Biochemist: The target is a DUF2493 domain-containing protein from Actinomycetes: MLELVEPRVLVCGSRRWPWPQTVEAVLDRFTNRYGQDLVVIEGAATGADRAAHEWCRHNGLGRDRHRCYPVDWAAEKEARPDRWRMAGPERNTRMLLNERPRLVVAFHDHFAPASGGTSDMALRAVLSEVPVWLVPSENVMVGTWLRPGIFPADRIRRVTAELRAVEGRQHEAC

The starting binder is: LPENITDEEFDKIQYDFLINPHPVRANDLPAFKKLMSLGFEIQDLKGVDPEKRAKLIREFAELFFGFKEKEAKK

Predicted structure:
Amino acid sequence: MLELVEPRVLVCGSRRWPWPQTVEAVLDRFTNRYGQDLVVIEGAATGADRAAHEWCRHNGLGRDRHRCYPVDWAAEKEARPDRWRMAGPERNTRMLLNERPRLVVAFHDHFAPASGGTSDMALRAVLSEVPVWLVPSENVMVGTWLRPGIFPADRIRRVTAELRAVEGRQHEAC
Amino acid sequence: LPENITDEEFDKIQYDFLINPHPVRANDLPAFKKLMSLGFEIQDLKGVDPEKRAKLIREFAELFFGFKEKEAKK
Repeated sequence: MLELVEPRVLVCGSRRWPWPQTVEAVLDRFTNRYGQDLVVIEGAATGADRAAHEWCRHNGLGRDRHRCYPVDWAAEKEARPDRWRMAGPERNTRMLLNERPRLVVAFHDHFAPASGGTSDMALRAVLSEVPVWLVPSENVMVGTWLRPGIFPADRIRRVTAELRAVEGRQHEAC
Repeated sequence: LPENITDEEFDKIQYDFLINPHPVRANDLPAFKKLMSLGFEIQDLKGVDPEKRAKLIREFAELFFGFKEKEAKK
């Protein structure tokens, strides 16, 4: 497999992230370094995703450099009334497999490894050997790398099985 | 490189590490994994062993700046 050489950054975080300027600062720093090679990936949620989305629009990134992965929640609830909640995790897996980010930056002031959309994205990234940097506050310079061991063992096992199943379907199609 | 690196100085080093292109490239993956491992240990030692933590912070900085020095010569 050819290695990814382009800076491909996935932004996720709280749907109520109160400091969009931290997202802007990180993306500005990446732009100063990488210029037009920067690719930004986000899931079209509110909060952190919205800050990245608006930053991309303000900075004129086209669809080749701004990769937006929305979920149509109304359509999901109509199509799968008992399983529509799977659409978020499935979108997170699509972002990883389709876009192959080199880095995930998670903006969350109450990050919880046990549940939630940000921890789902982070867990899938960590299990896929994609580093995750957590920004926990308005101070963008202070953050931590997330290690695999912070997630509950049963959650790790379940998501690992989900990722392996997706990989198995890809091999079967060959 | 100062002998004593403050927490604020280390925060800046980590922030610079985050966006430096070489730590996340496949050619530098072993060095990146080493820096992440050091980062995890440094986090674990906060409030526990200040002397060992300071030593690991310096090790992190030396490895990172050695990597940046090679990058700048390209």

Structural biologist: Every structure and binding outcome here is a prediction, with no measurement behind it.

Biochemist: What do Y15→Q and M36→I do to the binder?

Structural biologist: Y15 rests against the target's R29, V140 and M141, and M36 against its W145. The design is predicted to bind much worse, with no reliable placement on the target. Losing the aromatic ring or introducing a branched side chain could each be responsible.

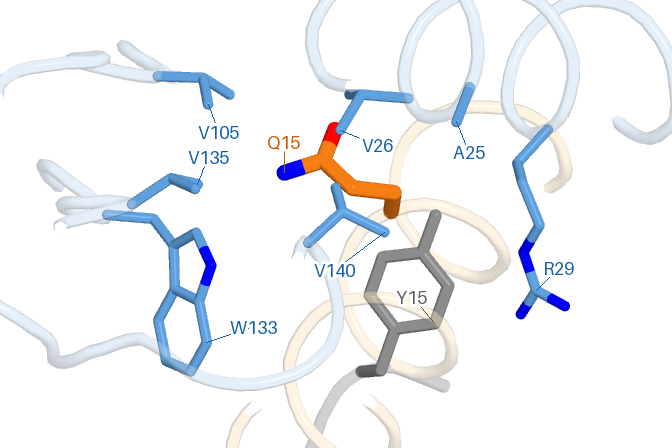
Y15→Q overlaid on the starting pose near target V26, R29 and V140, with the old side chain gray, the new orange and target residues blue. The close-ups each come from a single predicted structure, whose polar contacts are dashed; a bond that most other predictions lack is treated as absent in the text.

Biochemist: And F40→K?

Structural biologist: F40 lies across the target's W145, L146 and R147, and its backbone hydrogen-bonds to R147. Predicted affinity is far lower, and the pose is uncertain. Lysine probably suffers from bringing a positive charge to a largely nonpolar contact beside an arginine.

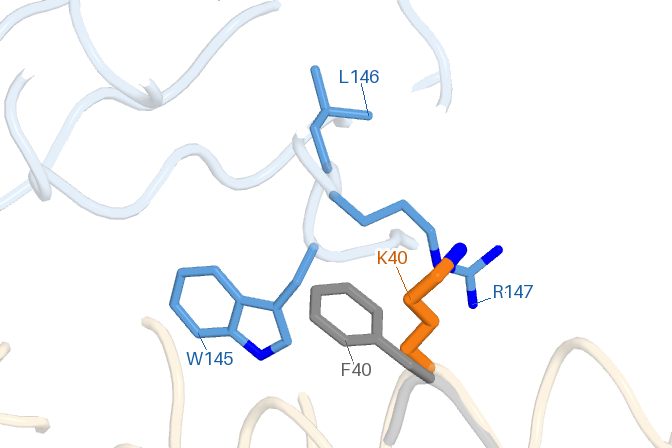
F40→K overlaid on the starting pose beside target W145, L146 and R147.

Biochemist: What about P21→D with R25→W?

Structural biologist: P21 has no lasting contact, while R25 grazes the target's V5 and Y34. The pair is expected to hurt badly. No dependable complex emerges, and those sparse original contacts don't explain why.

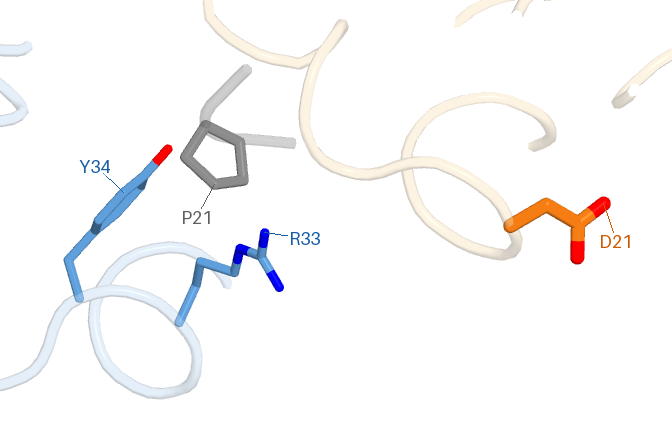
P21→D overlaid on the starting pose near target R33 and Y34.

Biochemist: How does Y15→F fare alongside F65→L?

Structural biologist: Y15 contacts the target's R29, V140 and M141; F65, in the binder's third helix, has no regular partner. This design is predicted to bind better and becomes the incumbent. F15 keeps those neighbors and adds the target's V26, although the binder's D11 leaves V142 and its D16 loses a salt bridge to R29. L65 stays off the interface. Dropping the hydroxyl plausibly suits this greasy patch, but neither mutation is tested alone.

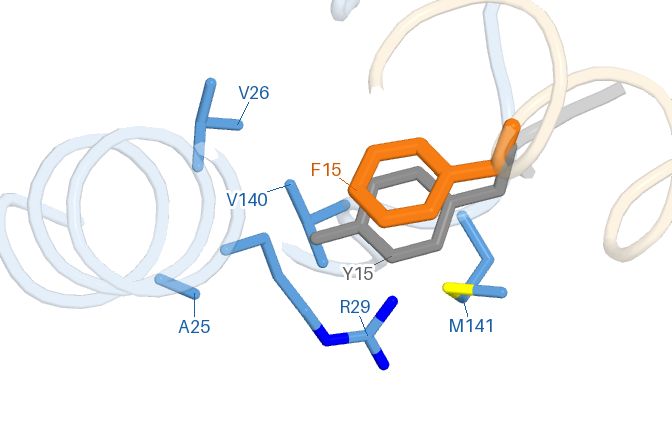
Y15→F among target V26, R29, V140 and M141.

Biochemist: From there, what happens with F17→W and D44→Q?

Structural biologist: F17 leans on the target's W145, and D44 forms a salt bridge with its R147. Predicted affinity drops sharply, with no trustworthy pose. The larger ring may crowd W145, or the missing negative charge may matter.

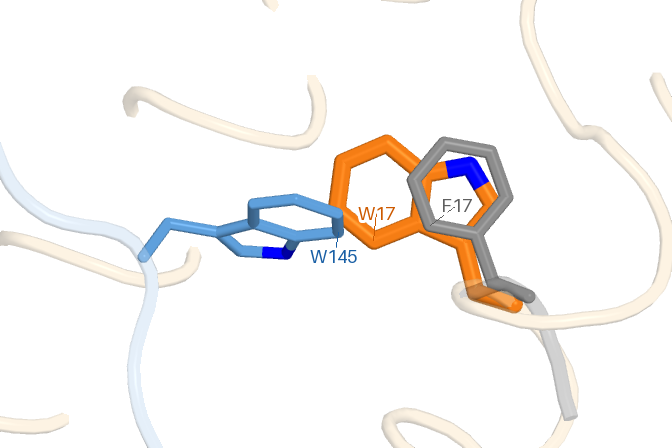
F17→W next to target W145.

Biochemist: Suppose we take F15→M with I19→G.

Structural biologist: F15 fills the target's patch of V26, R29, V140 and M141. I19 touches its R29 and F30, with a backbone hydrogen bond to Y34. The design is predicted to bind worse, and its placement is unresolved. Both mutations give up nonpolar bulk, and glycine could also loosen the binder's first helix.

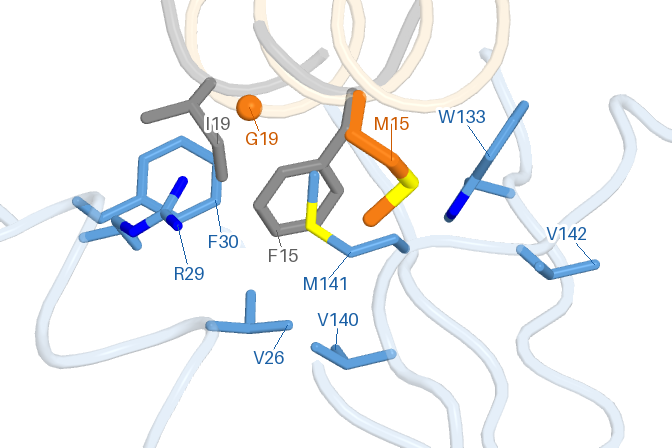
I19→G and F15→M overlaid on the incumbent's pose near target V26, R29, F30 and M141.

Biochemist: What of F17→I plus Q43→L?

Structural biologist: F17 sits against the target's W145. Q43 touches T144 and hydrogen-bonds to both that residue and the W145 backbone. Together the mutations are expected to hurt greatly, leaving no credible pose. Leucine cannot make those side-chain hydrogen bonds and isoleucine lacks a ring, so either could contribute.

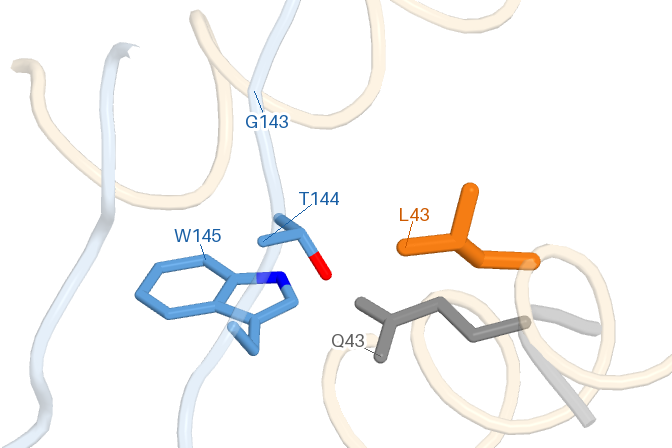
Q43→L overlaid on the incumbent's pose beside target G143, T144 and W145.

Biochemist: How about R25→Q and A26→I?

Structural biologist: Both binder residues only brush the target's R102. Predicted affinity is lower. Q25 still skims R102, and I26 now meets the target's V5. An added nonpolar contact is apparently not enough, and the contacts leave the loss unexplained.

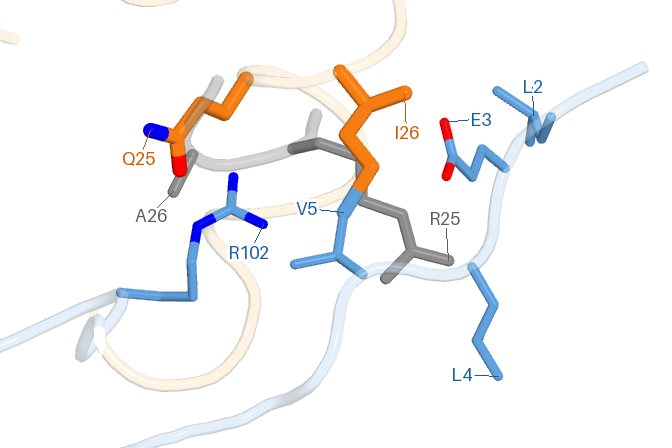
R25→Q and A26→I near target V5 and R102.

Biochemist: And I19→E together with A26→Q?

Structural biologist: I19 lies against the target's R29 and F30, and A26 just reaches its R102. This design is predicted to bind worse. E19 retains both neighbors and the backbone bond to Y34, and adds a salt bridge to R29. Q26 grazes the target's V5, and the binder's L18 picks up F30. Placing a carboxylate against F30 may cost more than the salt bridge returns, though Q26 could share the blame.

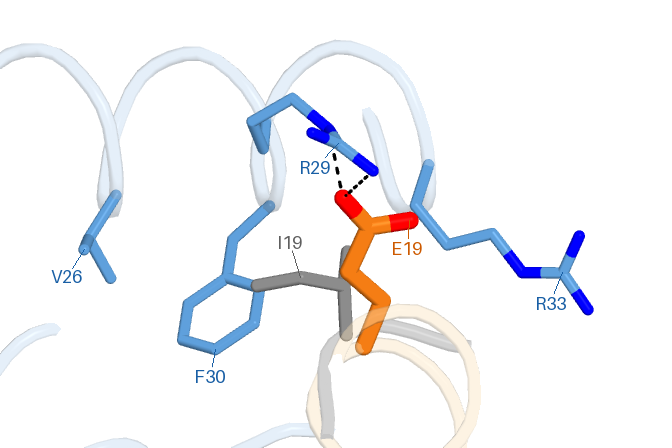
I19→E among target V26, R29, F30 and R33.

Biochemist: What does F17→I do by itself?

Structural biologist: It replaces the ring resting on the target's W145. Predicted affinity is much lower, and the binder finds no convincing position. So this mutation is damaging even without Q43→L. Since the tryptophan design also fares poorly, I infer that phenylalanine's particular size and flat shape suit this spot.

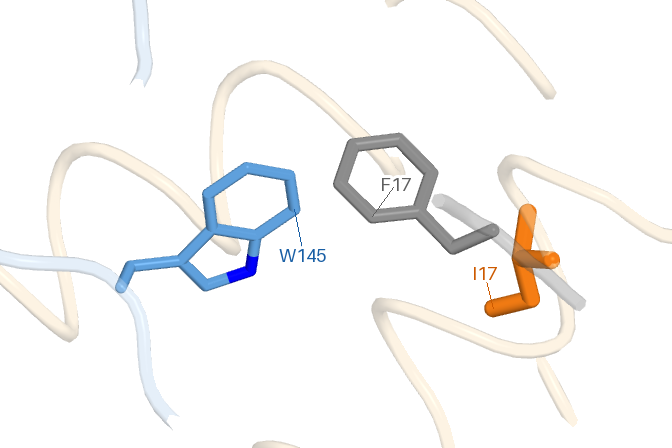
F17→I next to target W145.

Biochemist: What comes of G39→A?

Structural biologist: G39, in the binder's second helix, has no consistent target contact. The mutation is expected to help greatly, and this design takes over as incumbent. A39 lightly touches the target's W145, and the binder's Q43 now nestles against W145 too, while its N20 loses a packing contact with R33. Alanine favors helices more than glycine does, so it may steady the segment facing W145.

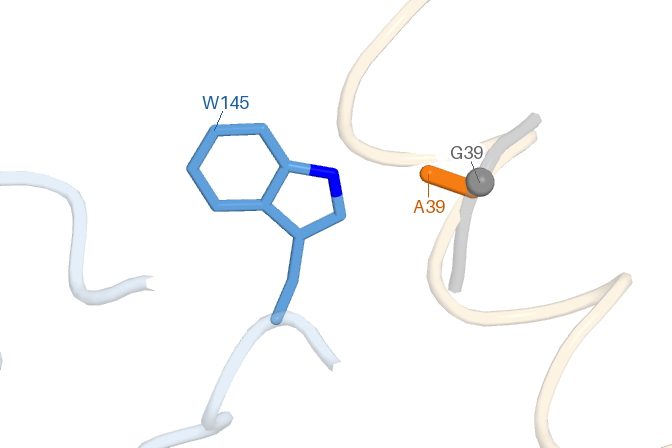
G39→A beside target W145.

Biochemist: Now N20→Y with F40→I?

Structural biologist: N20 hydrogen-bonds to the target's R33, and F40 covers its W145, L146 and R147. Predicted affinity is about the same, so the incumbent stays. Y20 lies along R33 and makes a backbone hydrogen bond to Y34, while I40 retains only R147. The binder's D16 regains its salt bridge to R29, and its H22 reaches the target's R102 and L103. Gains and losses may cancel, or both positions may be tolerant.

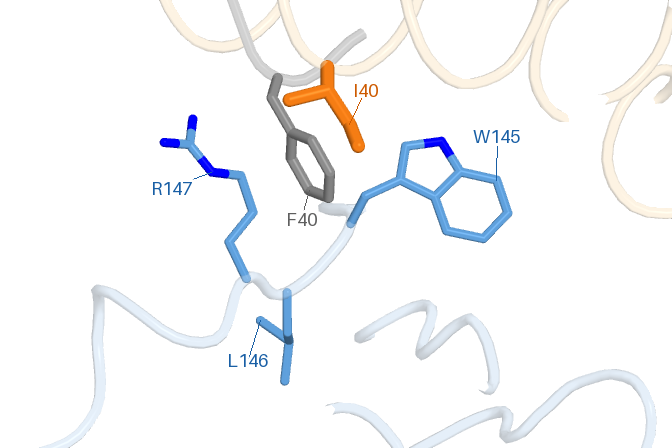
F40→I beside target W145, L146 and R147.

Biochemist: Where do F15→M and D44→F lead?

Structural biologist: F15 contacts the target's V26, R29, V140 and M141, and D44 pairs with its R147. The design is predicted to bind far worse, without a well-defined pose. Both the ring at 15 and the salt bridge are removed. Each loss has appeared in a weaker design before, but never in isolation.

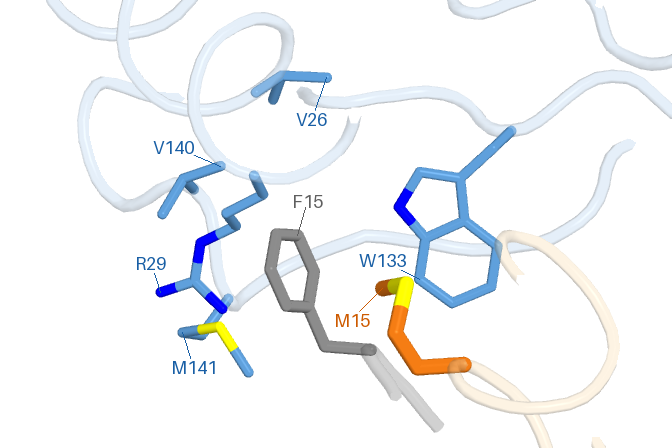
F15→M among target V26, R29, V140 and M141.

Biochemist: And Q14→Y combined with F40→D?

Structural biologist: Q14 touches the target's W133 and hydrogen-bonds to its W145; F40 spans W145 to R147. The pair is expected to hurt severely, and the complex cannot be modelled with confidence. Aspartate might seem a match for R147, but it may be poorly suited to the nonpolar neighbors. Tyrosine could equally disrupt the fit at 14.

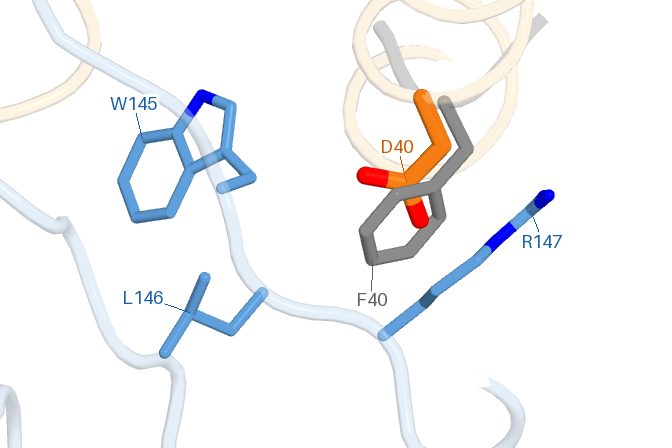
F40→D overlaid on the incumbent's pose beside target W145, L146 and R147.

Biochemist: What about F40→V alone?

Structural biologist: Again this replaces the ring over the target's W145, L146 and R147. Predicted affinity is essentially unchanged, and the incumbent remains. V40 touches only R147, and the binder's N20 settles back against R33. The ring therefore looks dispensable here, suggesting that lysine's problem is its charge.

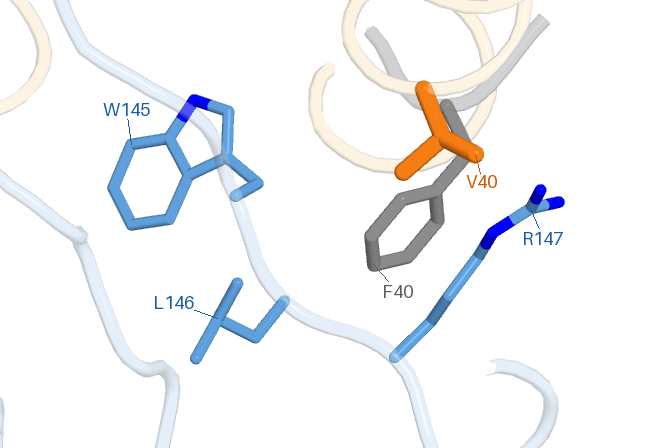
F40→V beside target W145, L146 and R147.

Biochemist: How do P21→L and P23→A turn out?

Structural biologist: In the incumbent, P21 touches the target's Y34, and P23 has no stable partner. The design is predicted to bind much better and is the new incumbent. L21 reaches the target's L103, P131 and W145, and A23 makes a backbone hydrogen bond to Y34. The binder's H22 gains contact with P7 and a hydrogen bond to the R8 backbone. Its D16 bridges to R29 again, while its K12 leaves M141.

Proline restricts the backbone and lacks an amide hydrogen, so replacing both may let this stretch settle in, with leucine covering a nonpolar patch. The credit belongs to the pair.

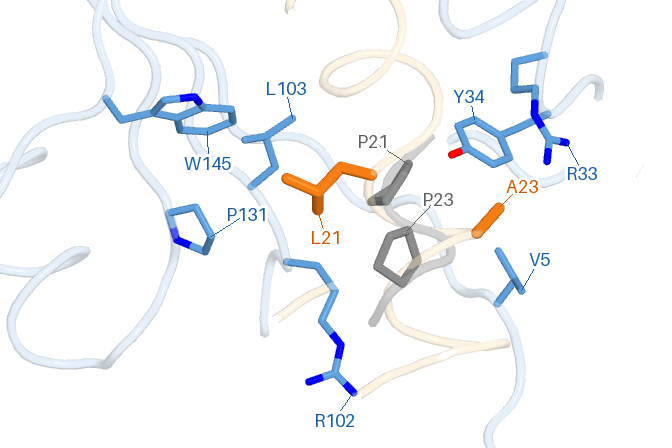
P21→L and P23→A near target Y34, L103, P131 and W145.

Biochemist: And F40→H with E71→M?

Structural biologist: F40 contacts the target's W145, L146 and R147, and E71 forms a salt bridge with its R33. The design is predicted to bind about as well, and neither mutation is kept. H40 holds on to W145 and R147, while M71 has no persistent contact. Histidine, usually neutral, seems acceptable here, and that salt bridge appears expendable.

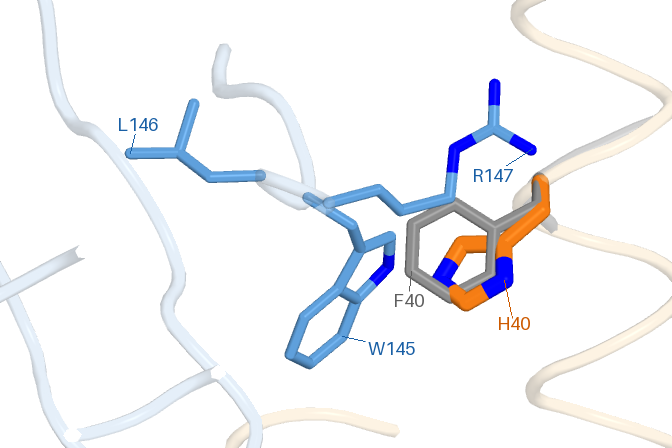
F40→H beside target W145, L146 and R147.

Biochemist: Which design comes out best overall?

Structural biologist: The one carrying Y15→F, P21→L, P23→A, G39→A and F65→L. It has a confidently modelled interface and is predicted to bind far better than the start.

Its sequence is: LPENITDEEFDKIQFDFLINLHAVRANDLPAFKKLMSLAFEIQDLKGVDPEKRAKLIREFAELFLGFKEKEAKK

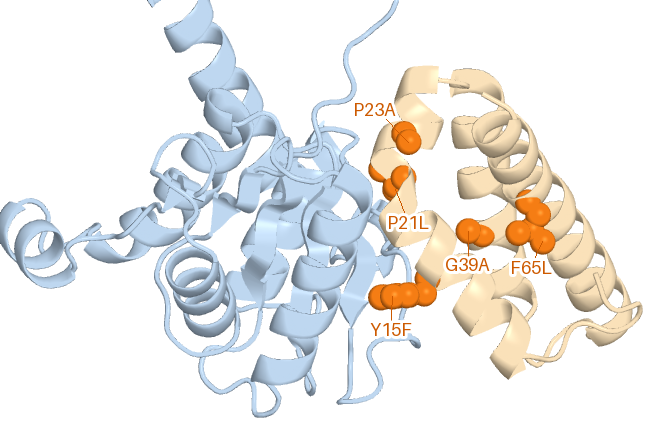
The final complex, with the target pale blue, the binder pale orange and side chains that differ from the start as orange spheres.

Biochemist: So what does this target want from a binder?

Structural biologist: The predictions favor a nonpolar surround for the target's W145, supplied by the binder's F17, L18, L21 and M36, with alanine rather than glycine at 39. They also favor binder F15 against the target's V26, V140 and M141, and I19 against its F30. A proline-free stretch at 21 to 23 allows backbone hydrogen bonds to the target's Y34 and R8.

Around these, the favored design keeps binder Q14 and Q43 hydrogen-bonded to W145, and D16 and D44 paired with the target's R29 and R147, though their individual worth is untested. Binder position 40 accepts phenylalanine, valine and apparently isoleucine or histidine.

The clearest things to avoid are isoleucine at 17 and lysine at 40. On evidence from paired mutations only, the predictions also discourage aspartate at 40, giving up the ring at 15, glycine or glutamate at 19, and removing the acid at 44.